# Fitting a minibinder to a helical surface of a DUF86 protein

A nonpolar patch bordered by charged side chains makes two demands on a binder. The patch must be covered closely enough to exclude water, while the surrounding charges must stay hydrated or find partners. The target here, a DUF86 domain-containing protein, posed this problem to a 76-residue minibinder. All structures and outcomes below were computed rather than measured, so every effect on binding should be read as a prediction.

Target sequence: MSEITDRDYLDHIREAVRRTVSYTEQMTYEEFLEDIKTQDAVVRNIEIIGEAIKNLSEELRNRYSEIQWKSMAGMRDKLIHHYFGVNFSIVWKVAKEELPEIIKLIEKIAEIEKKTG

Starting binder: QFSSDFSDLLYAMFLFRLRFAKSVSLEEVENGDDAALKAKFEKEFLKKFGKEMPFSEEEIDRHFNSMKALVRILAQ

Modelled complex:
Amino acid sequence: MSEITDRDYLDHIREAVRRTVSYTEQMTYEEFLEDIKTQDAVVRNIEIIGEAIKNLSEELRNRYSEIQWKSMAGMRDKLIHHYFGVNFSIVWKVAKEELPEIIKLIEKIAEIEKKTG
Amino acid sequence: QFSSDFSDLLYAMFLFRLRFAKSVSLEEVENGDDAALKAKFEKEFLKKFGKEMPFSEEEIDRHFNSMKALVRILAQ
Repeated sequence: MSEITDRDYLDHIREAVRRTVSYTEQMTYEEFLEDIKTQDAVVRNIEIIGEAIKNLSEELRNRYSEIQWKSMAGMRDKLIHHYFGVNFSIVWKVAKEELPEIIKLIEKIAEIEKKTG
Repeated sequence: QFSSDFSDLLYAMFLFRLRFAKSVSLEEVENGDDAALKAKFEKEFLKKFGKEMPFSEEEIDRHFNSMKALVRILAQ
């Protein structure tokens, strides 16, 4: 059985971000607020991103110390109010404004790590 | 006491550096006028974050050098 590597987790992050961008493409915030299925899918992919980042090795995270790995891993925690459930305005901001900025950086890191192997 | 707010600030500063890095070419980082680039970075950084807390010149240098490292990663 193959060991799950940093490259595998980076690929999981790339795919989860790609899905999130795709699901919310061509959608307004008002449409998002009424689309429970899309809401659930986006939240799930943000959770996948956070979990995959937690599984990245310390060596990789130190190699790319320019990235705020802890903040990205904690995206899920910011979406959930302890008393009121999911804050969908924050979910929308993450999906439309933050993840698209980050994905190119993640793709480049994944490319670099594949070349050094 | 302020760990949550500080973590949010660190993340916001990272996103700022990443957005700034996307506007800068590798040629500018490696062969351009470093002092001019730093002056531009510092001005925009302090405009956005200088009211949140004071920053020493050394701290601004660290953020500037981190931004340049992001340019190099993105150029790979």

In the starting model, binder helix 1 presented Y11, F14, L15 and L18 to the target, flanked by salt bridges from D8 and K22. Helix 4 added A69, L70, I73 and L74, followed by the terminal Q76. Each round made substitutions in the best design so far, called the incumbent.

## Helix 1 and its neighbors on helix 4

In round 1, the L10F+L18K+L74Q variant was expected to bind far more weakly than the starting design. Binder L18 had rested against target E101, I102 and L105, and L74 against target K104 and L105, while L10 had only grazed target Q68. The variant could not be placed reliably. Putting polar groups beside target L105 probably carried a cost in lost hydration, although no single substitution could be blamed.

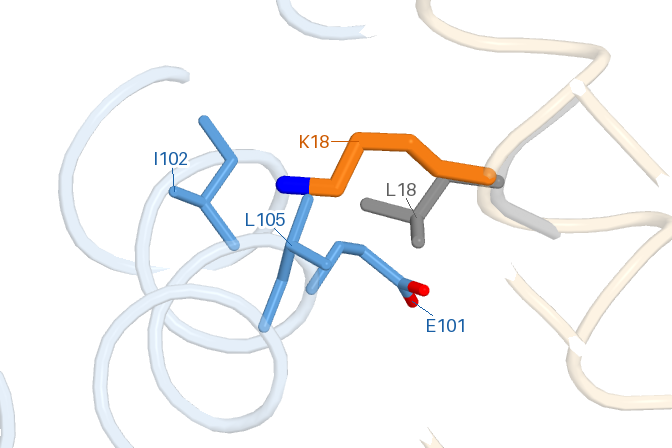
L18K is overlaid on the earlier pose, with the old side chain gray, the new one orange, and target E101, I102 and L105 blue. These views use one predicted model apiece and draw its polar contacts as dashes; a bond that most other predictions lack is treated as absent in the text.

The S7R+D8L variant of round 2 was predicted to be a much weaker binder than the incumbent. Binder D8 had formed a salt bridge with target K78, and S7 had brushed target S71. No dependable binding arrangement emerged afterward. Removing a carboxylate and adding a positive charge near a lysine may both have contributed.

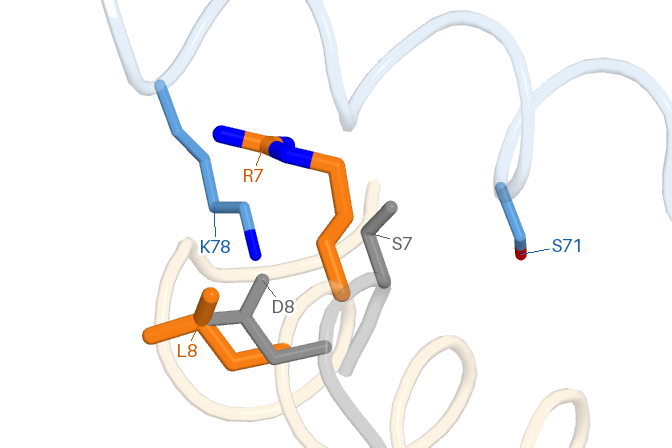
S7R+D8L is shown with target S71 and K78.

Carrying L18Y in round 3, the binder was severely impaired in modeled binding. The leucine had fitted against target E101, I102 and L105, whereas the tyrosine variant had no trustworthy placement. Since this substitution stood alone, it suggested that the site accommodated a branched aliphatic group much better than a broad ring tipped with a hydroxyl.

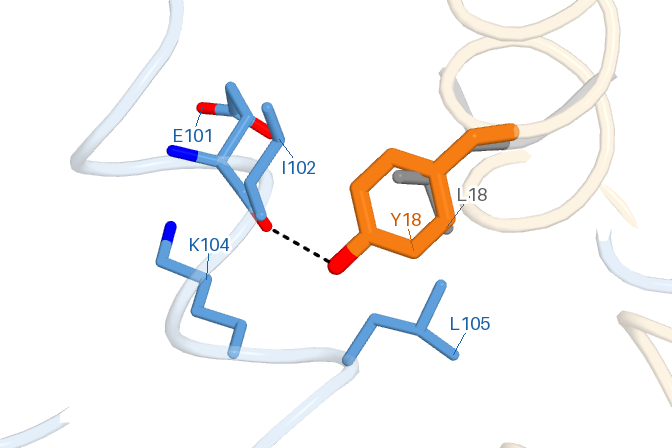
L18Y is shown with target E101, I102, K104 and L105.

In round 4, D8Y+Y11T+S66H sharply lowered predicted binding. Binder Y11 had lain across target S71, M75 and E98, hydrogen bonding to the last. D8 had paired with target K78, and S66 had skimmed target E66. The new complex was too uncertain to interpret. Threonine probably lacked the reach of tyrosine, but the other two substitutions could also have mattered.

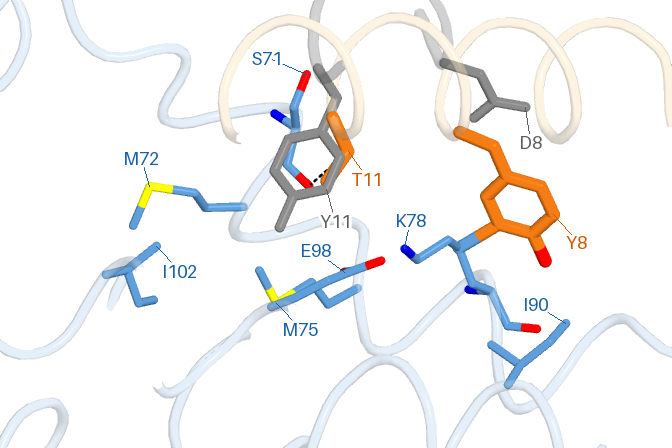
Y11T and D8Y appear among target residues including S71, M75, K78 and E98.

The prediction for L15V in round 5 placed it below the incumbent. Binder L15 had touched target E98 and I102, but valine, shorter by a carbon, reached only E98. Elsewhere, binder R19 gained a hydrogen bond to the backbone of target E97, while K22 lost its bond to the backbone of target E101. Binder L70 also parted from target E66, and I73 from target L105. The small truncation appeared to shift how both helices sat.

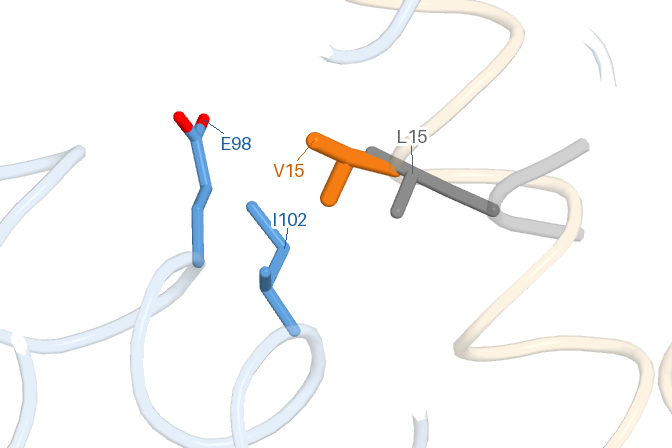
L15V is shown with target E98 and I102.

Round 6 compared F14L+L18H+A69N with the incumbent, and the computed outcome was strongly negative for binding. Binder F14 had spanned target E66, I67, Q68 and L105, with L18 also meeting L105 and A69 meeting E66. The variant found no convincing position. A smaller side chain at 14 and a polar ring at 18 plausibly spoiled the nonpolar fit, though the effects could not be separated.

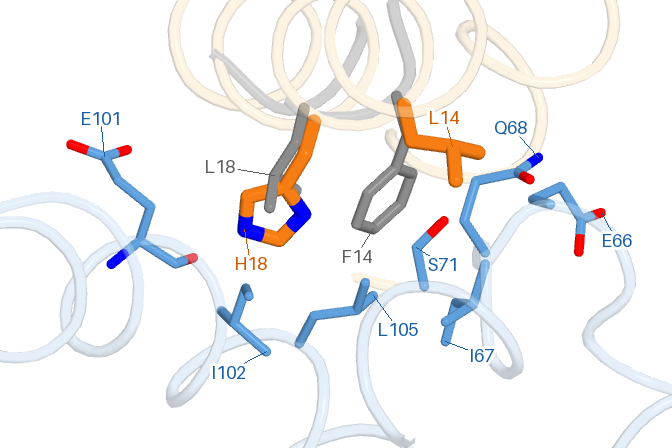
F14L and L18H are overlaid on the earlier pose near target I67, Q68, I102 and L105.

In round 7, one would have expected Y11R+F14V+L18F to bind far more weakly than the incumbent. These binder positions had together covered a stretch from target M75 to L105, and the altered helix could not be located with confidence. Valine and phenylalanine kept positions 14 and 18 nonpolar but changed their shapes, while arginine replaced the ring beside target M75 with a charge. Any of these might have been costly. The starting design remained the incumbent.

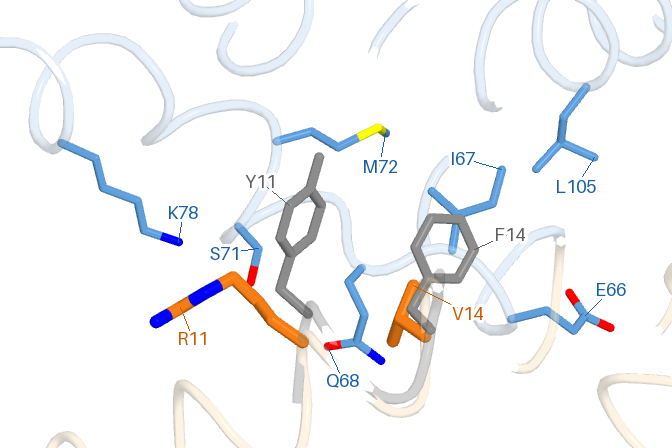
Y11R and F14V are overlaid on the earlier pose near target I67, Q68, S71, M72 and L105.

## The C-terminus and the rim of the interface

The Q76Y variant of round 8 was predicted to be a stronger binder than the incumbent. Binder Q76 had contacted only target I112. Tyrosine kept that contact, extended to target E111 and K115, and made a hydrogen bond through its own backbone to target K108. Glutamate and lysine have hydrocarbon stems beneath their charges, which probably gave the ring a useful surface. Q76Y was carried forward.

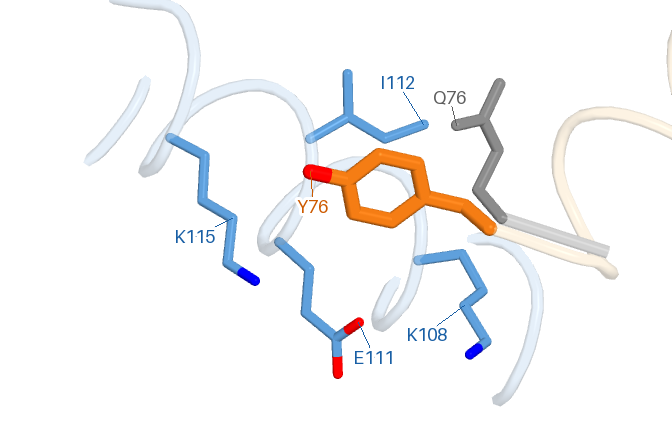
Q76Y is shown with target K108, E111, I112 and K115.

With L9Q+L10A+A69S in round 9, the binder was improved in modeled binding. Binder position 9 had no persistent target contact before or after. A10 grazed target Q68, as leucine had, and also S71, while S69 lay against target E66 just as alanine had. These nearly unchanged contacts did not explain the gain. All three substitutions entered the incumbent, with none individually credited.

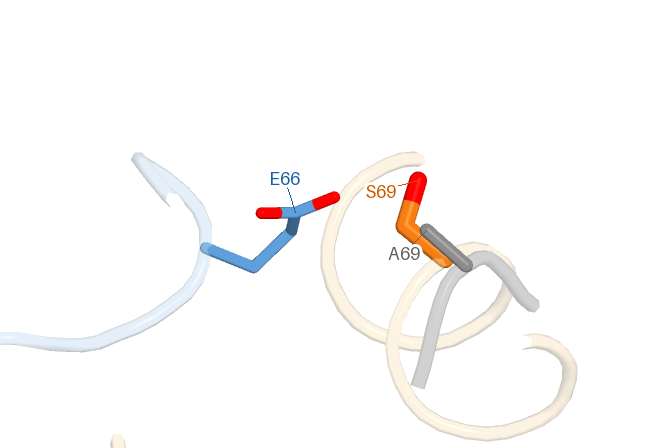
A69S is shown beside target E66.

In round 10, D8F+A10E+Y76Q lowered predicted binding. Binder F8 still leaned on target K78, and E10 kept the faint contacts with target Q68 and S71. Q76 retained target I112 but lost the backbone hydrogen bond to target K108. Reversing the substitution from round 8 was a likely cause, although the charge changes at 8 and 10 could have contributed.

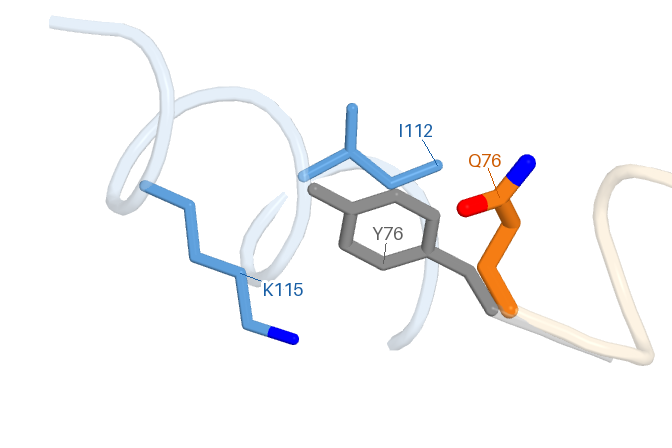
Y76Q is shown with target I112 and K115.

Evaluation of F2Q+Y76W in round 11 put its predicted binding about level with the incumbent's. Binder W76 preserved the backbone hydrogen bond to target K108 and lay against target E111, I112 and K115. Q2 just reached target K93, whereas F2 had made no lasting contact. The terminal site seemed to accept either large aromatic ring, unless the two substitutions offset each other. The incumbent kept F2 and Y76.

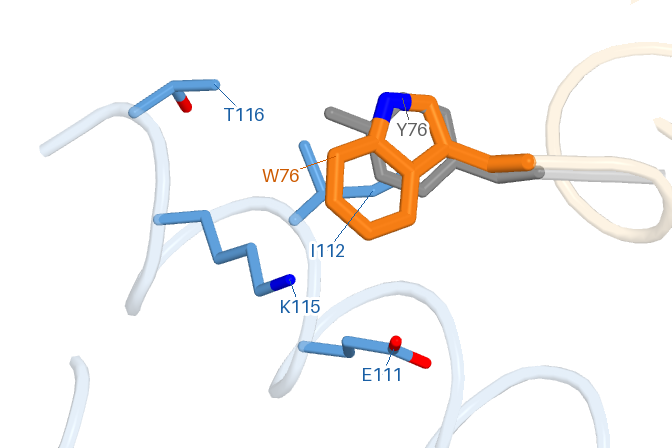
Y76W is shown with target E111, I112, K115 and T116.

For D8K+I73V in round 12, the computed outcome was strongly negative for binding. Binder V73 kept the isoleucine's contacts with target Y64 and L105, but K8 no longer engaged target K78 as the aspartate had. Repulsion between the two lysines offered the simplest explanation. A looser fit from the smaller valine could not be excluded.

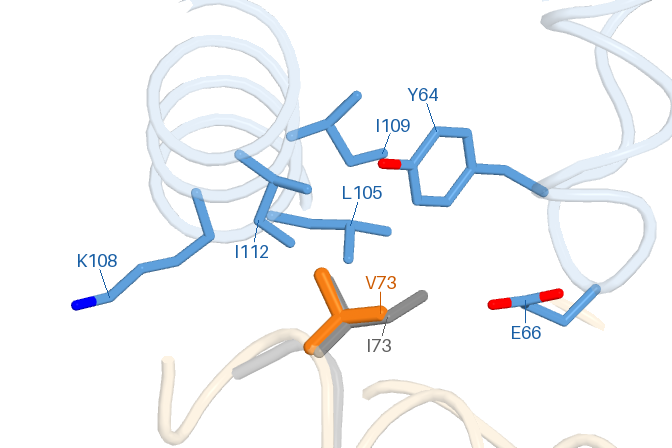
I73V appears among target residues including Y64, L105, I109 and I112.

In round 13, the A10L+Y76Q variant was expected to bind more weakly than the incumbent. Leucine at binder position 10 made the same glancing contacts with target Q68 and S71 as alanine, while Q76 again lacked the backbone hydrogen bond to target K108. This agreed with rounds 8 and 10 in favoring tyrosine over glutamine, though position 10 might also have played a part.

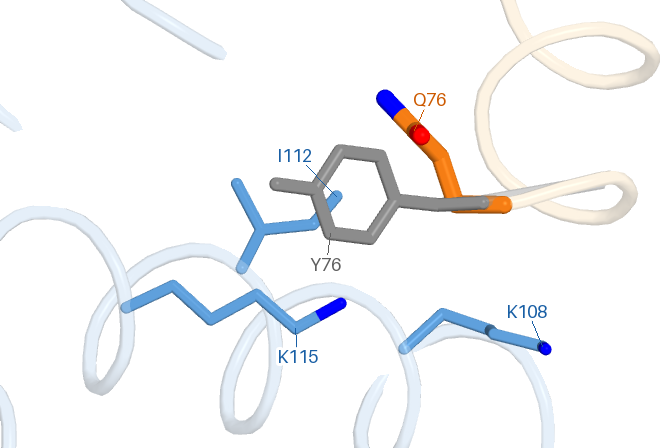
Y76Q is shown with target K108, I112 and K115.

## The surface around target E101 and L105

The F14I+K22R+Y76D variant of round 14 was predicted to be a far weaker binder than the incumbent. Binder F14 had nestled among target I67, Q68, I102 and L105, K22 had paired with target E101, and Y76 had engaged target K108 and I112. No reliable complex was obtained. The loss of two aromatic surfaces was a plausible cause, and the effect of arginine remained unknown.

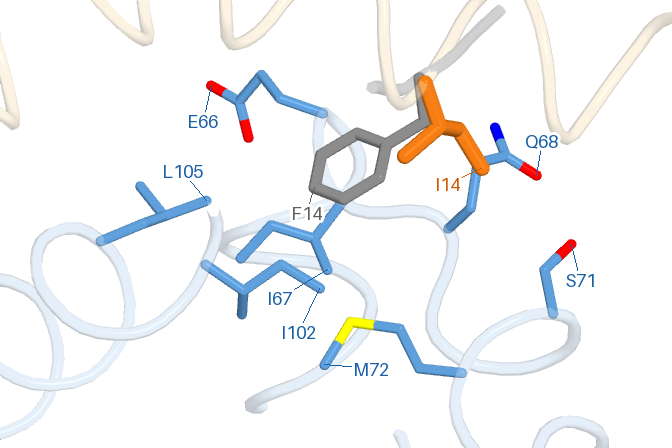
F14I is overlaid on the earlier pose near target I67, Q68, I102 and L105.

Carrying L18I+I73A in round 15, the binder was greatly impaired in computed binding. Binder L18 and I73 had both met target L105, with I73 also touching target Y64, and the variant's position was left unresolved. Isoleucine has the same atoms as leucine but branches nearer the backbone, while alanine removes most of a side chain. Together they probably left the nonpolar patch poorly covered.

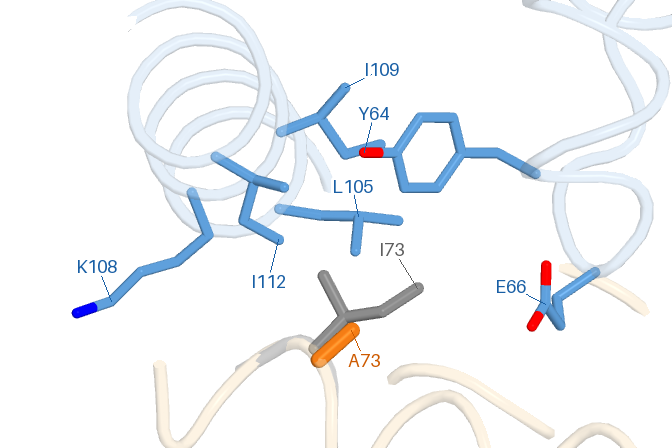
I73A is overlaid on the earlier pose near target Y64, L105, I109 and I112.

In round 16, K22L steeply lowered predicted binding. Binder K22 had lain along target E101, forming a salt bridge with its side chain and a hydrogen bond with its backbone. Leucine could supply neither polar interaction, and the variant had no credible placement. In this sequence, the lysine may have helped to hold helix 1 in position.

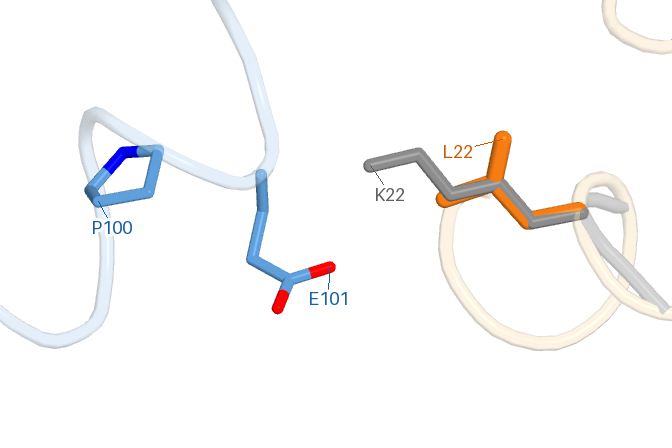
K22L is overlaid on the earlier pose beside target P100 and E101.

Modeling of L18F in round 17 placed it far below the incumbent. Binder F18 still touched target E101 and L105 but lost the leucine's contact with I102. Binder K22 gave up its hydrogen bond to the backbone of target E101 and approached the like charge of target K104, from which binder L74 separated. A new hydrogen bond from binder S69 to target E66 did not compensate. Because phenylalanine lacks a hydroxyl, ring shape now seemed the likelier problem in round 3 as well.

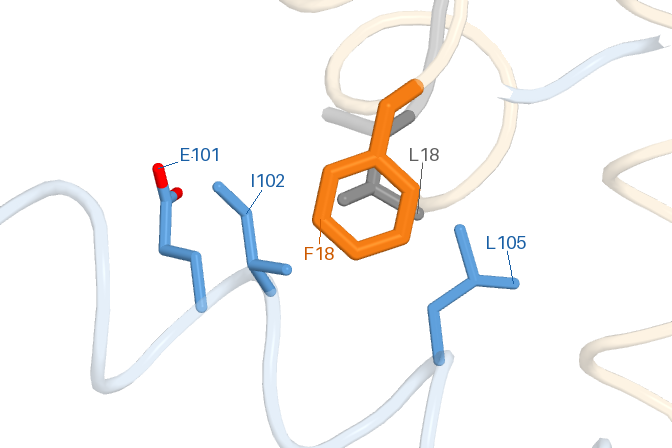
L18F is shown with target E101, I102 and L105.

Round 18 set K22L+V71A against the incumbent, and the computed outcome was positive for binding. Binder L22 rested against target E101 without the lysine's polar bonds, and binder Y11 lost a contact with target I102. Neither valine nor alanine at binder position 71 consistently touched the target, so the contacts did not explain the gain. Yet V71A was the only difference from round 16, which made it decisive in the presence of L22. It may have changed how the binder's helices settled together, but it was never tried alone. Both substitutions were kept.

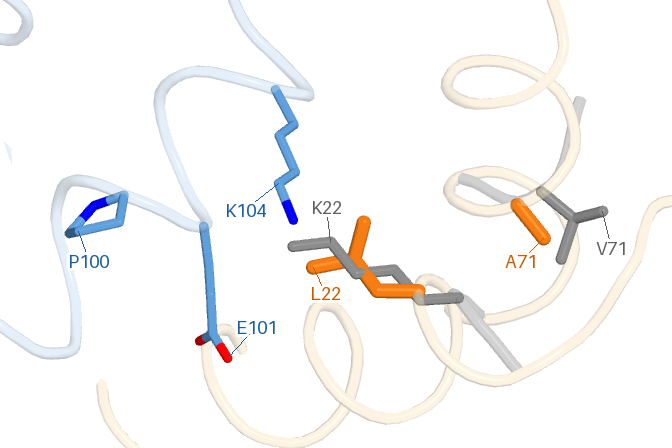
K22L+V71A is shown with target P100, E101 and K104.

## The whole interface

The best design came from round 18 and carried L9Q+L10A+K22L+A69S+V71A+Q76Y. It was predicted to bind far better than the starting design, and its interface was modeled with confidence. In that model binder R19 formed a salt bridge with target E101, which therefore still had a charged partner.

Final binder: QFSSDFSDQAYAMFLFRLRFALSVSLEEVENGDDAALKAKFEKEFLKKFGKEMPFSEEEIDRHFNSMKSLARILAY

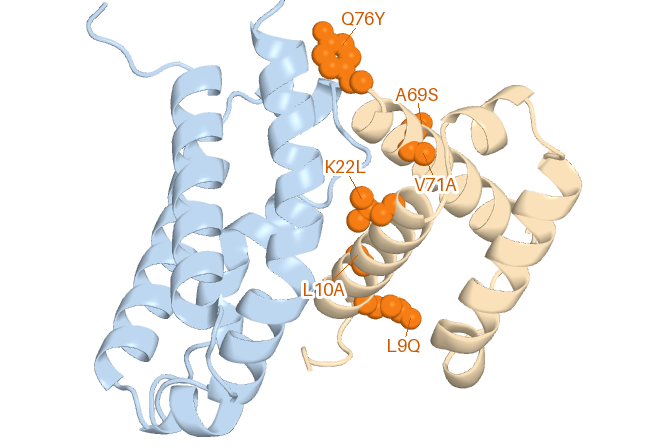
The final complex is shown with the target pale blue, the binder pale orange, and side chains that differ from the start as orange spheres.

The predictions favored a closely fitted nonpolar center over target I102 and L105. The clearest evidence was for leucine at binder positions 15 and 18, since valine at 15 and aromatic rings at 18 each fared worse alone. Aromatic Y11 and F14 and aliphatic I73 and L74 also carried the interface, although they were changed only in combinations, and L70 was never varied.

At the rim, the predictions favored aspartate at binder position 8, opposite target K78, and a large aromatic residue at 76, against target I112. Leucine at 22 was favored only alongside alanine at 71. The changes to avoid, by the same predictions, were shrinking or reshaping the central side chains, introducing polar groups among them, and placing a positive charge across from target K78.